An antibody Fv against a Thermoplasmata macroglobulin domain

A glutamate on one strand of the target stood out at this site, because the starting antibody's first light-chain loop gathered around it with hydrogen bonds and close packing. The target was a macroglobulin domain-containing protein from a Thermoplasmata archaeon, possibly a single domain of it. All structures and binding effects described here were computed, not measured.

Target sequence: MSEEKQVWHKGETYGRRITIEDDSENKVDPASLTITIKKPNGETETTLSLSDLEKEETGVYKMKWKIPEDAASGLWTFTVKATLNTGEIGIEEFYLTL

Starting Fv: VH: QVQLQQSGPEDVKPGASVKISCKASGYDFTDYAYLINWVKQSPGKGLEWLAHIQVDGYALYNPSLKSRATLTVDKSSSTVYLELRSLTSEDSSVYYCARMFVYGDDKRLDYWGQGTTVTVSS VL: DIVMTQTPSSLPVSLGDQASISCRSSQSLRGLFGKNYLEWYLQKPGQSPKLLIYKASKRFSGVPDRFSGSGSGTDFTLKISRVEAEDLGIYYCFQDLRTPYTFGAGTKLELK

Structure prediction before any mutation:
């Protein structure tokens, strides 16, 4: 099932669960992780690290980000980059429209 | 129903520029979750993704274009333009615009234009 | 760039046959969230491409259930359970995990 588009508003706290899997489909804790939040124009708004996330269980984290009151309207890109304990680098993007 | 209507065929000489239009209808063109992409189809070489653009004009380009392309948006006419500069015979192709849905972790090119043939001849 | 390799390049069939088309990627298309960013398109003669399958296995709206997609990581398959005349054309796989997005070279499904 495709994710249904949701409407988020400036000033709200956007929350998203992030699940990290290795190539064997096991949930794993990464050695390091960043989430780069980019504005519609491609400029970086902020970068979160693993320590900024709330760990729920092995390989499962909750990201919370307060949407700035003055956030630009448009497509926001969240780039998750994780280094696994094998040394492999995993990347995933997800998107939010404001 | 969603429709992307492209401008007609172009016959141009090497070194010239061309500007192709893609007019959207049947959906909210200003919805930020929908990006217009451009795809090149060369005879015998298949499909190559070129670029996409957000409705507010923010674009991302395939490096293979070597800065020879510019995408623009005219919101008032719900139209996206692809300009290709410094054309060579290798640019002779059919160019498609296609709508990409992008939200959360979902992406897909769900509706395509009819294509625009560009012929570069000496 | 992620290279997409389709096999076979041409697939002769009779109507009613099952058809199977392979797509392999040079890098895993499975994201950190466990989802596969692989799509299948059909381009019928004289037409633009049309979306069949996204996220490796999800059928797009209006696509008949004789089309199914499977696979994960680097190996993906499109199957047509009973080929109909309207299914003839060129099938492309496409990755949208990382820019530049890339297509396979295509598989032509044609009558014997």
């Amino acid at each position: 099932m495709s994710e249904e588009k949701q409407v988020w508003h400036k000033g709200e706290t956007y929350g998203r669960r992030i699940t990290i899997e290795d190539d064997s489909e096991n949930k794993v804790d990464p050695a390091s992780l960043t989430i780069t939040i980019k504005k519609p124009n491609g400029e970086t708004e902020t970068t979160l690290s693993l320590s900024d996330l709330e760990k729920e269980e092995t390989g499962v984290y909750k990201m919370k980000w307060k949407i700035p009151e003055d956030a630009a309207s448009g497509l926001w890109t969240f780039t998750v980059k994780a280094t696994l304990n094998t040394g492999e680098i995993g990347i995933e993007e997800f998107y939010l429209t404001l | 129903q969603v429709q992307l209507q492209q401008s007609g065929p172009e016959d141009v000489k090497p070194g010239a520029s061309v500007k192709i239009s893609c007019k959207a209808s049947g959906y909210d063109f200003t919805d930020y979750a929908y990006l217009i992409n451009w795809v090149k189809q060369s005879p015998g070489k298949g499909l190559e993704w070129l670029a996409h653009i957000q409705v507010d004009g923010y674009a991302l380009y395939n490096p293979s274009l070597k800065s020879r392309a510019t995408l623009t948006v005219d919101k008032s006419s719900s139209t996206v333009y692809l300009e290709l500069r410094s054309l060579t015979s290798e640019d002779s192709s059919v160019y498609y615009c296609a709508r990409m849905f992008v939200y959360g972790d979902d992406k897909r090119l769900d509706y395509w234009g009819q294509g625009t043939t560009v012929t570069v001849s000496s | 760039d992620i290279v997409m390799t389709q096999t076979p390049s041409s697939l002769p069939v009779s109507l009613g046959d099952q058809a199977s088309i392979s797509c392999r990627s040079s890098q895993s298309l499975r994201g950190l969230f466990g989802k596969n960013y692989l799509e299948w398109y059909l381009q019928k003669p004289g037409q633009s491409p049309k979306l069949l399958i996204y996220k490796a296995s999800k059928r797009f709206s209006g696509v008949p259930d004789r089309f199914s997609g499977s696979g994960s990581g680097t190996d993906f398959t499109l199957k047509i359970s009973r080929v109909e005349a309207e299914d003839l054309g060129i099938y492309y796989c496409f990755q949208d995990l990382r820019t530049p997005y890339t297509f396979g070279a295509g598989t032509k499904l044609e009558l014997k």

Numbering runs sequentially along each chain rather than by an antibody scheme. Binder residues carry VH or VL, and all others belong to the target. The glutamate was Glu92, and beside it VL Leu32 and VL Phe33 covered a largely hydrophobic patch. VH lay across Leu75, Tyr95, Thr97 and the target's N-terminal segment. Each variant was made from, and compared with, the parent sequence, meaning the best design up to that point.

VH Y58F + VL L32W was a far poorer predicted binder. VH Tyr58 had rested against Pro40 and Asn41, while VL Leu32 had nestled among Ile20, Val80, Ala82, Gly90 and Ile91. The variant could not be docked reliably, so its contacts are unknown. Tryptophan may have been too large for the leucine's place, though the lost tyrosine hydroxyl could also have mattered.

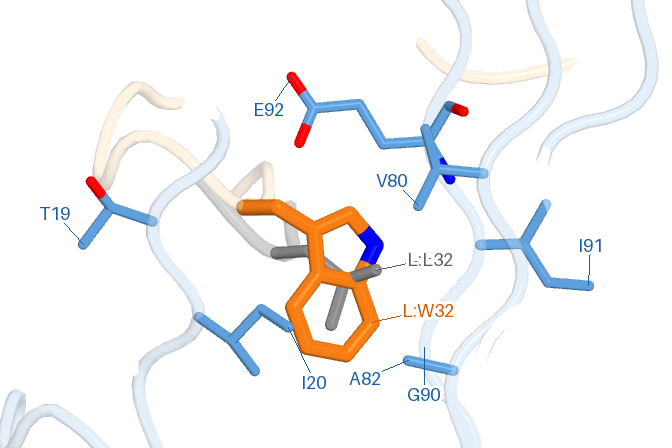
VL L32W is shown near Ile20, Val80, Ala82 and Glu92, with the old side chain gray, the new one orange and target residues blue. The close-ups each come from a single predicted structure, whose polar contacts are dashed; a bond that most other predictions lack is treated as absent in the text.

VH Y58W + VH V102Q was also expected to be a much weaker binder, and it too gave no trustworthy binding geometry. VH Val102 in CDR-H3 had lain against Leu75 and Tyr95, where a polar amide would plausibly fit badly. The larger ring beside Pro40 was another possible cause.

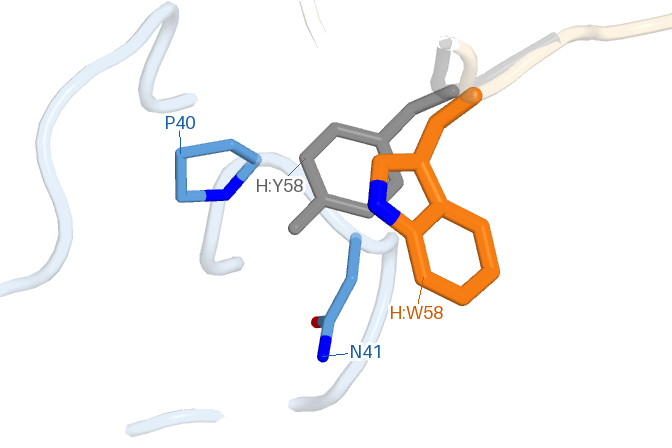
VH Y58W is shown beside Pro40 and Asn41, with the variant laid onto the earlier design's pose.

VH D105S + VH D106E was a better predicted binder and became the parent sequence. In CDR-H3, VH Asp105 had formed a salt bridge with Arg16 but sat close to the like charges of Glu3 and Glu92. Serine hydrogen-bonded to Arg16 and, through its backbone, to Glu3, so relief of repulsion was a likely benefit. VH Glu106 made no lasting contact in this model, whereas the aspartate had touched Ser2 and bonded to the Glu3 backbone.

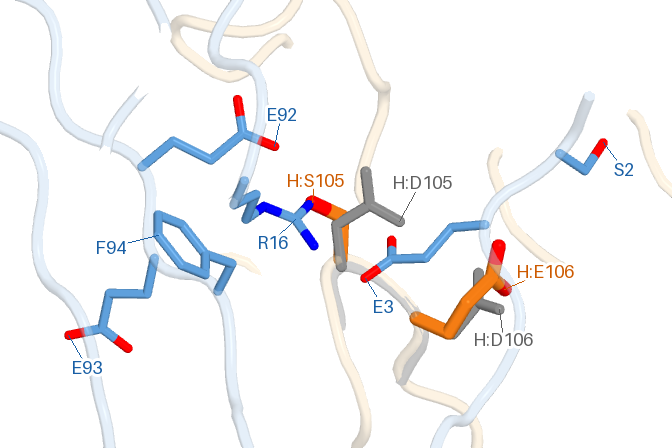
VH D105S + VH D106E is shown with Ser2, Glu3, Arg16 and Glu92.

VH A33S + VL K58N was superior by the score and was carried forward. VH Ala33 in CDR-H1 had only leaned on Lys5. Serine kept that contact and added hydrogen bonds to Lys5 and Thr97, a polar pair well suited to a small hydroxyl. In CDR-L2, VL Asn58 bonded to the Met1 backbone, where the lysine had no stable contact in the parent. Either mutation could have supplied the gain.

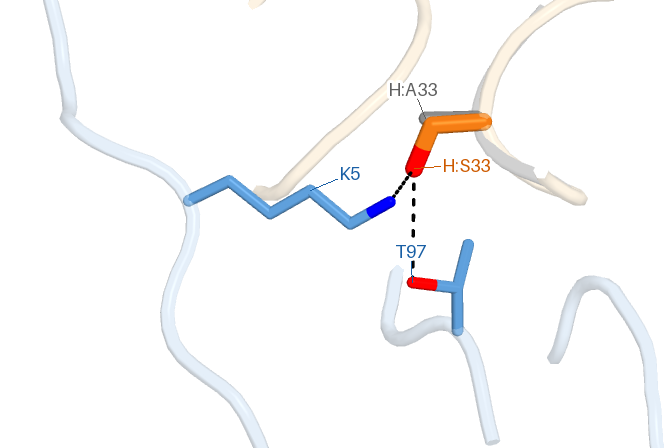
VH A33S is shown with Lys5 and Thr97.

VH V102I + VL K35I was expected to help, and both mutations entered the parent sequence. VH Ile102 met Leu75 and Tyr95 as valine had, perhaps filling that hydrophobic space more fully. VL residue 35 only grazed Glu92 before and after, and the bond to the Met1 backbone passed from VL Asn58 to VL Lys55. The contacts did not clearly explain the improvement.

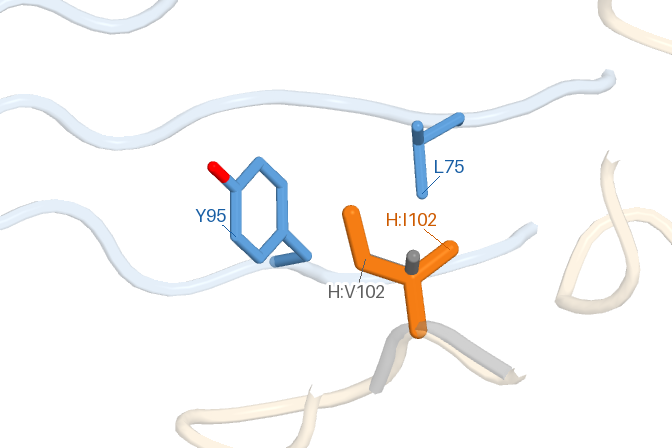
VH V102I is shown against Leu75 and Tyr95.

VH L35V + VL R98I was a poorer predicted binder. VH Leu35 had pressed against Leu75, which the shorter valine scarcely reached. In CDR-L3, the faint contact of VL Arg98 with Ile91 disappeared. Reduced cover of Leu75 seemed the likelier cause.

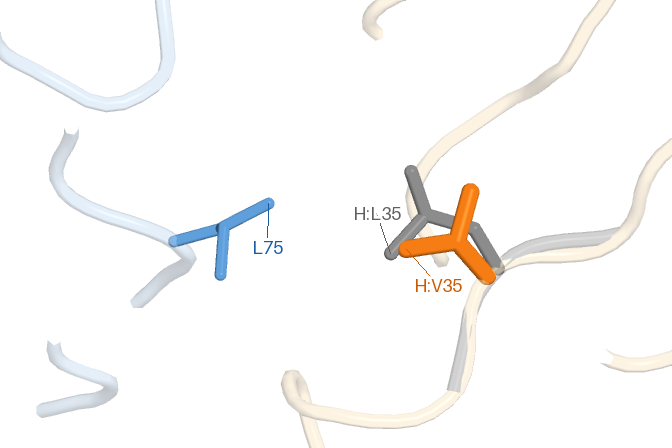
VH L35V is shown next to Leu75.

VH S33T + VH L35H was far inferior by the score. Threonine preserved the serine's hydrogen bonds, but the more polar histidine all but lost Leu75. VH Tyr32 also let go of Ser73 and Thr97, and VH Gln54 lost its bond to the Pro40 backbone. This again suggested that VH position 35 needed leucine's nonpolar reach, although crowding by threonine was not excluded.

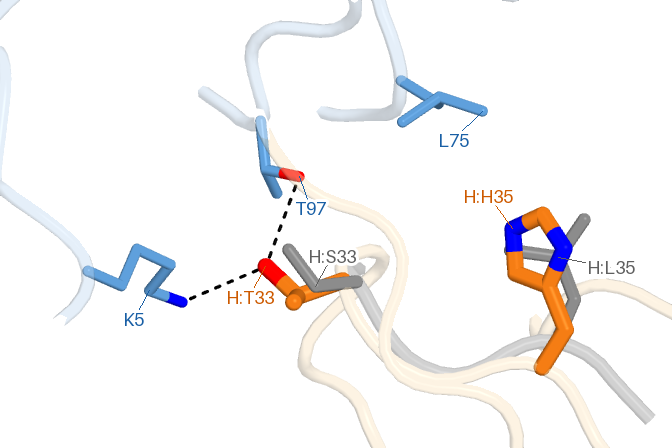
VH S33T + VH L35H is shown with Lys5, Leu75 and Thr97.

VH S105D + VH E106D, which restored the starting aspartates, was expected to be a weaker binder. The Arg16 salt bridge returned, but the backbone bond from VH residue 105 to Glu3 was lost. VH Glu106 had by now settled against Ser2 and Glu3, bonding to the latter's backbone, and aspartate only brushed them. The serine and glutamate pair was thus favored in two backgrounds, salt bridge notwithstanding.

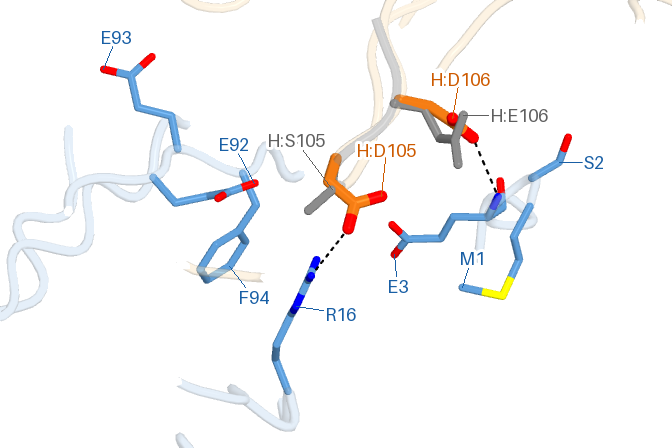
VH S105D + VH E106D is shown with Ser2, Glu3, Arg16 and Glu92.

VL G31N + VL N58L was expected to hurt badly. Both new residues made closer contact than the old ones, VL Asn31 with Glu92 and VL Leu58 with Met1. However, VL Phe33 lost Val80 and VL Tyr37 no longer lay against Glu92. A side chain in place of glycine may have distorted CDR-L1.

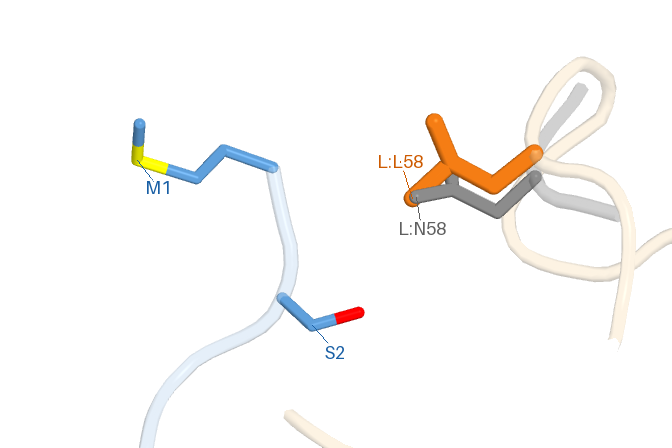
VL N58L is shown near Met1 and Ser2.

VH D31I + VL Y37H was a much poorer predicted binder. Isoleucine gave up the salt bridge from VH Asp31 to Lys5 and found no partner. VH Ser33 lost Lys5 as well, and VH Ile102 lost Leu75. VL His37 still hydrogen-bonded to Glu92 but lacked the tyrosine's packing. New hydrogen bonds elsewhere apparently did not compensate.

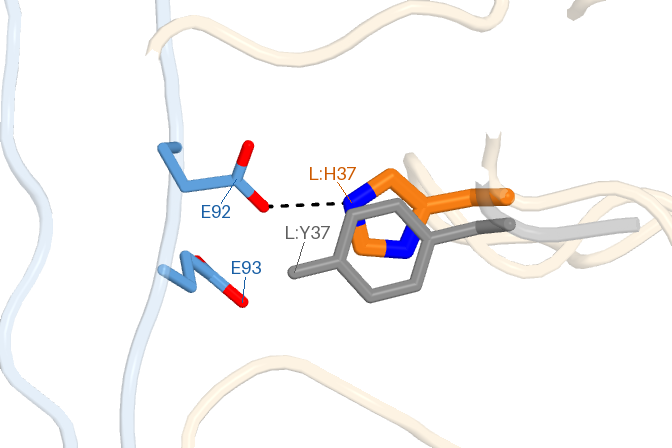
VL Y37H is shown with Glu92 and Glu93.

By the score, VH S33D + VL R30G was greatly inferior. VH Asp33 formed a salt bridge with Lys5 and kept a hydrogen bond to Thr97, which looked reasonable. Glycine, however, removed the arginine's salt bridge with Glu21, its bond to the Asp22 backbone and its contact with Glu25. Losing the positive charge facing this acidic loop was probably costly.

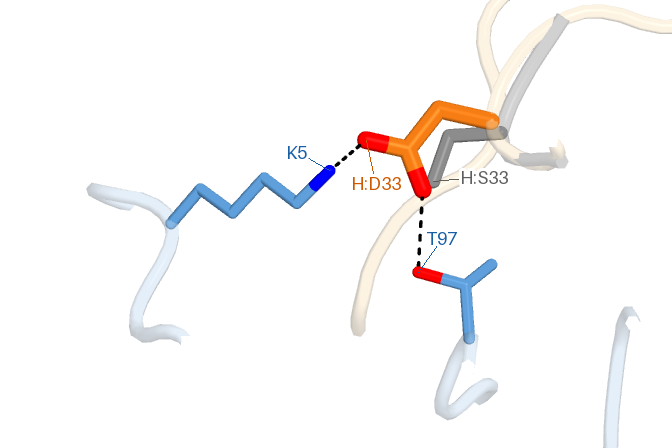
VH S33D is shown with Lys5 and Thr97.

VH S105Q + VL G31N was expected to be a far weaker binder. Glutamine reproduced the serine's bonds to Glu3 and Arg16. VL Asn31 again moved against Glu92, and this time VL Leu32 lost Ile20 and Val80. The repeated disturbance of the hydrophobic patch pointed to G31N, though it was never tested alone.

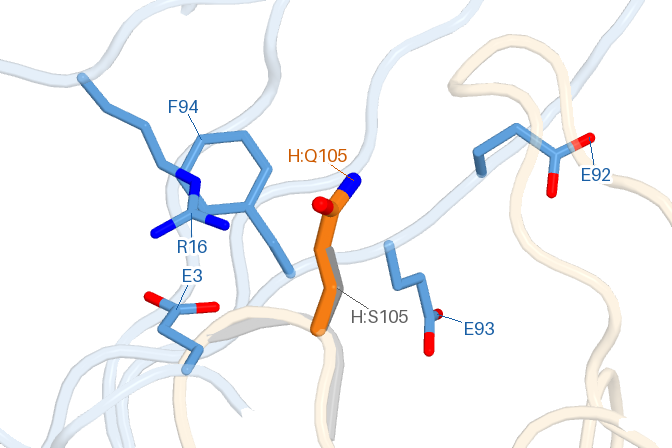
VH S105Q is shown with Glu3, Arg16 and Glu92.

VH Y32D + VH S33D proved a much poorer predicted binder. The ring of VH Tyr32 had spanned Ser73, Gly74, Thr97 and Leu98. Aspartate bonded to the Gly74 backbone but reached neither Ser73 nor Leu98. VH Asp33 again paired with Lys5, and VH Tyr103 lost Glu4 and Leu96. Reduced aromatic cover and a run of adjacent negative charges in CDR-H1 were both plausible causes.

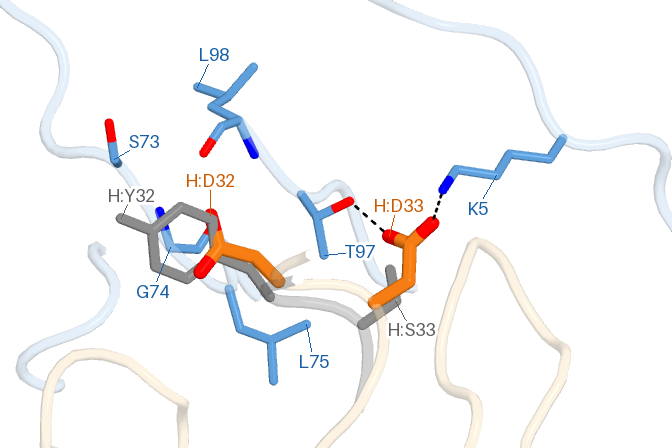
VH Y32D + VH S33D is shown with Lys5, Ser73, Gly74, Thr97 and Leu98.

VH S105T + VL N58G left predicted binding about unchanged, and the parent sequence was retained. Threonine kept the backbone bond to Glu3 and traded the Arg16 hydrogen bond for one to Glu3. Glycine shed only marginal contacts with Met1 and Ser2. Neither the Arg16 bond nor the VL Asn58 side chain appeared essential.

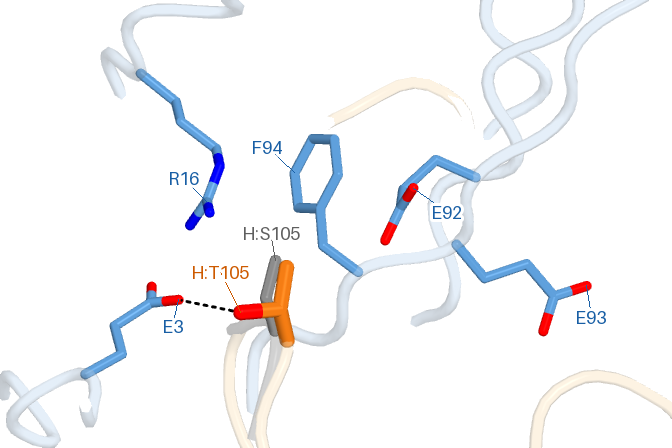
VH S105T is shown with Glu3, Arg16 and Glu92.

VH S33Y + VL R30Y was expected to hurt severely. VH Tyr33 lay against Lys5 and Thr97 and bonded to the Gln6 backbone, but forfeited the serine's hydrogen bonds. VL Tyr30 reached Glu21 and Glu25, yet offered only a neutral hydrogen bond in place of the salt bridge and lost Asp22. Either bulk at the first position or lost charge at the second could have been responsible.

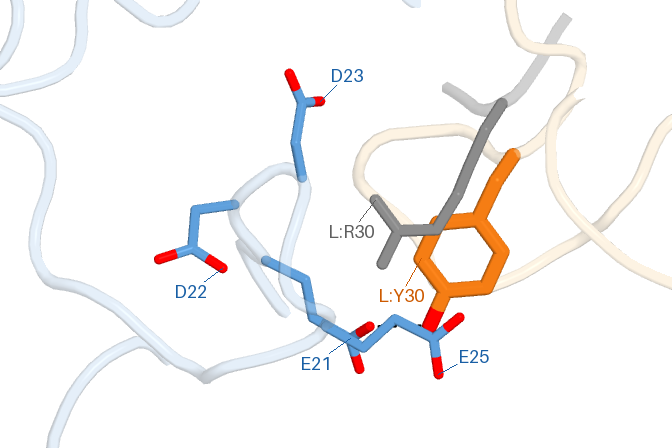
VL R30Y is shown with Glu21, Asp22, Asp23 and Glu25.

The best design overall carried VH A33S + V102I + D105S + D106E and VL K35I + K58N. It was a far better predicted binder than the starting Fv, and its interface was modelled with confidence.

Final Fv: VH: QVQLQQSGPEDVKPGASVKISCKASGYDFTDYSYLINWVKQSPGKGLEWLAHIQVDGYALYNPSLKSRATLTVDKSSSTVYLELRSLTSEDSSVYYCARMFIYGSEKRLDYWGQGTTVTVSS VL: DIVMTQTPSSLPVSLGDQASISCRSSQSLRGLFGINYLEWYLQKPGQSPKLLIYKASNRFSGVPDRFSGSGSGTDFTLKISRVEAEDLGIYYCFQDLRTPYTFGAGTKLELK

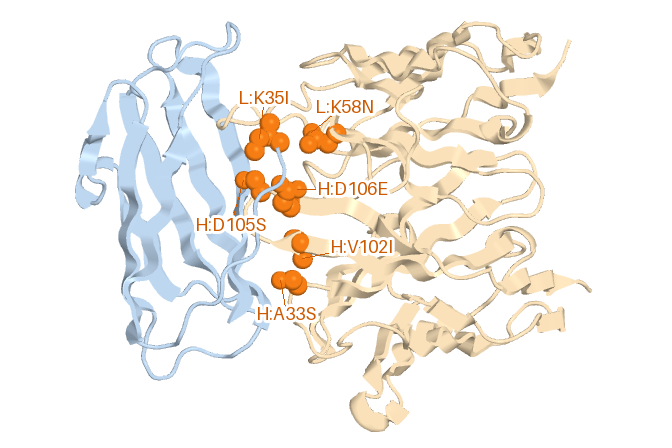
The whole final complex is shown with the target pale blue, the binder pale orange and the side chains that differ from the start as orange spheres.

Because mutations came in pairs, preferences at single positions remain inferences. In VL, the predictions favored a positively charged Arg30 facing the acidic loop, a glycine at 31, Leu32 and Phe33 on the hydrophobic patch, and Tyr37 against Glu92. In VH, they favored acidic Asp31 and small, polar Ser33 at Lys5, aromatic Tyr32 over Gly74 and Thr97, and aliphatic Leu35 and Ile102 around Leu75. They also favored keeping VH Tyr58 by Pro40, with CDR-H3 held by VH Tyr103 and the backbone bond from VH Gly104 to Tyr95. A small neutral hydroxyl suited VH position 105, alongside VH Glu106. The predictions argued against aspartate between Glu3 and Glu92, shorter or polar side chains at Leu75, added bulk at VL 31 or 32, and loss of the charged partners of Lys5 and Glu21.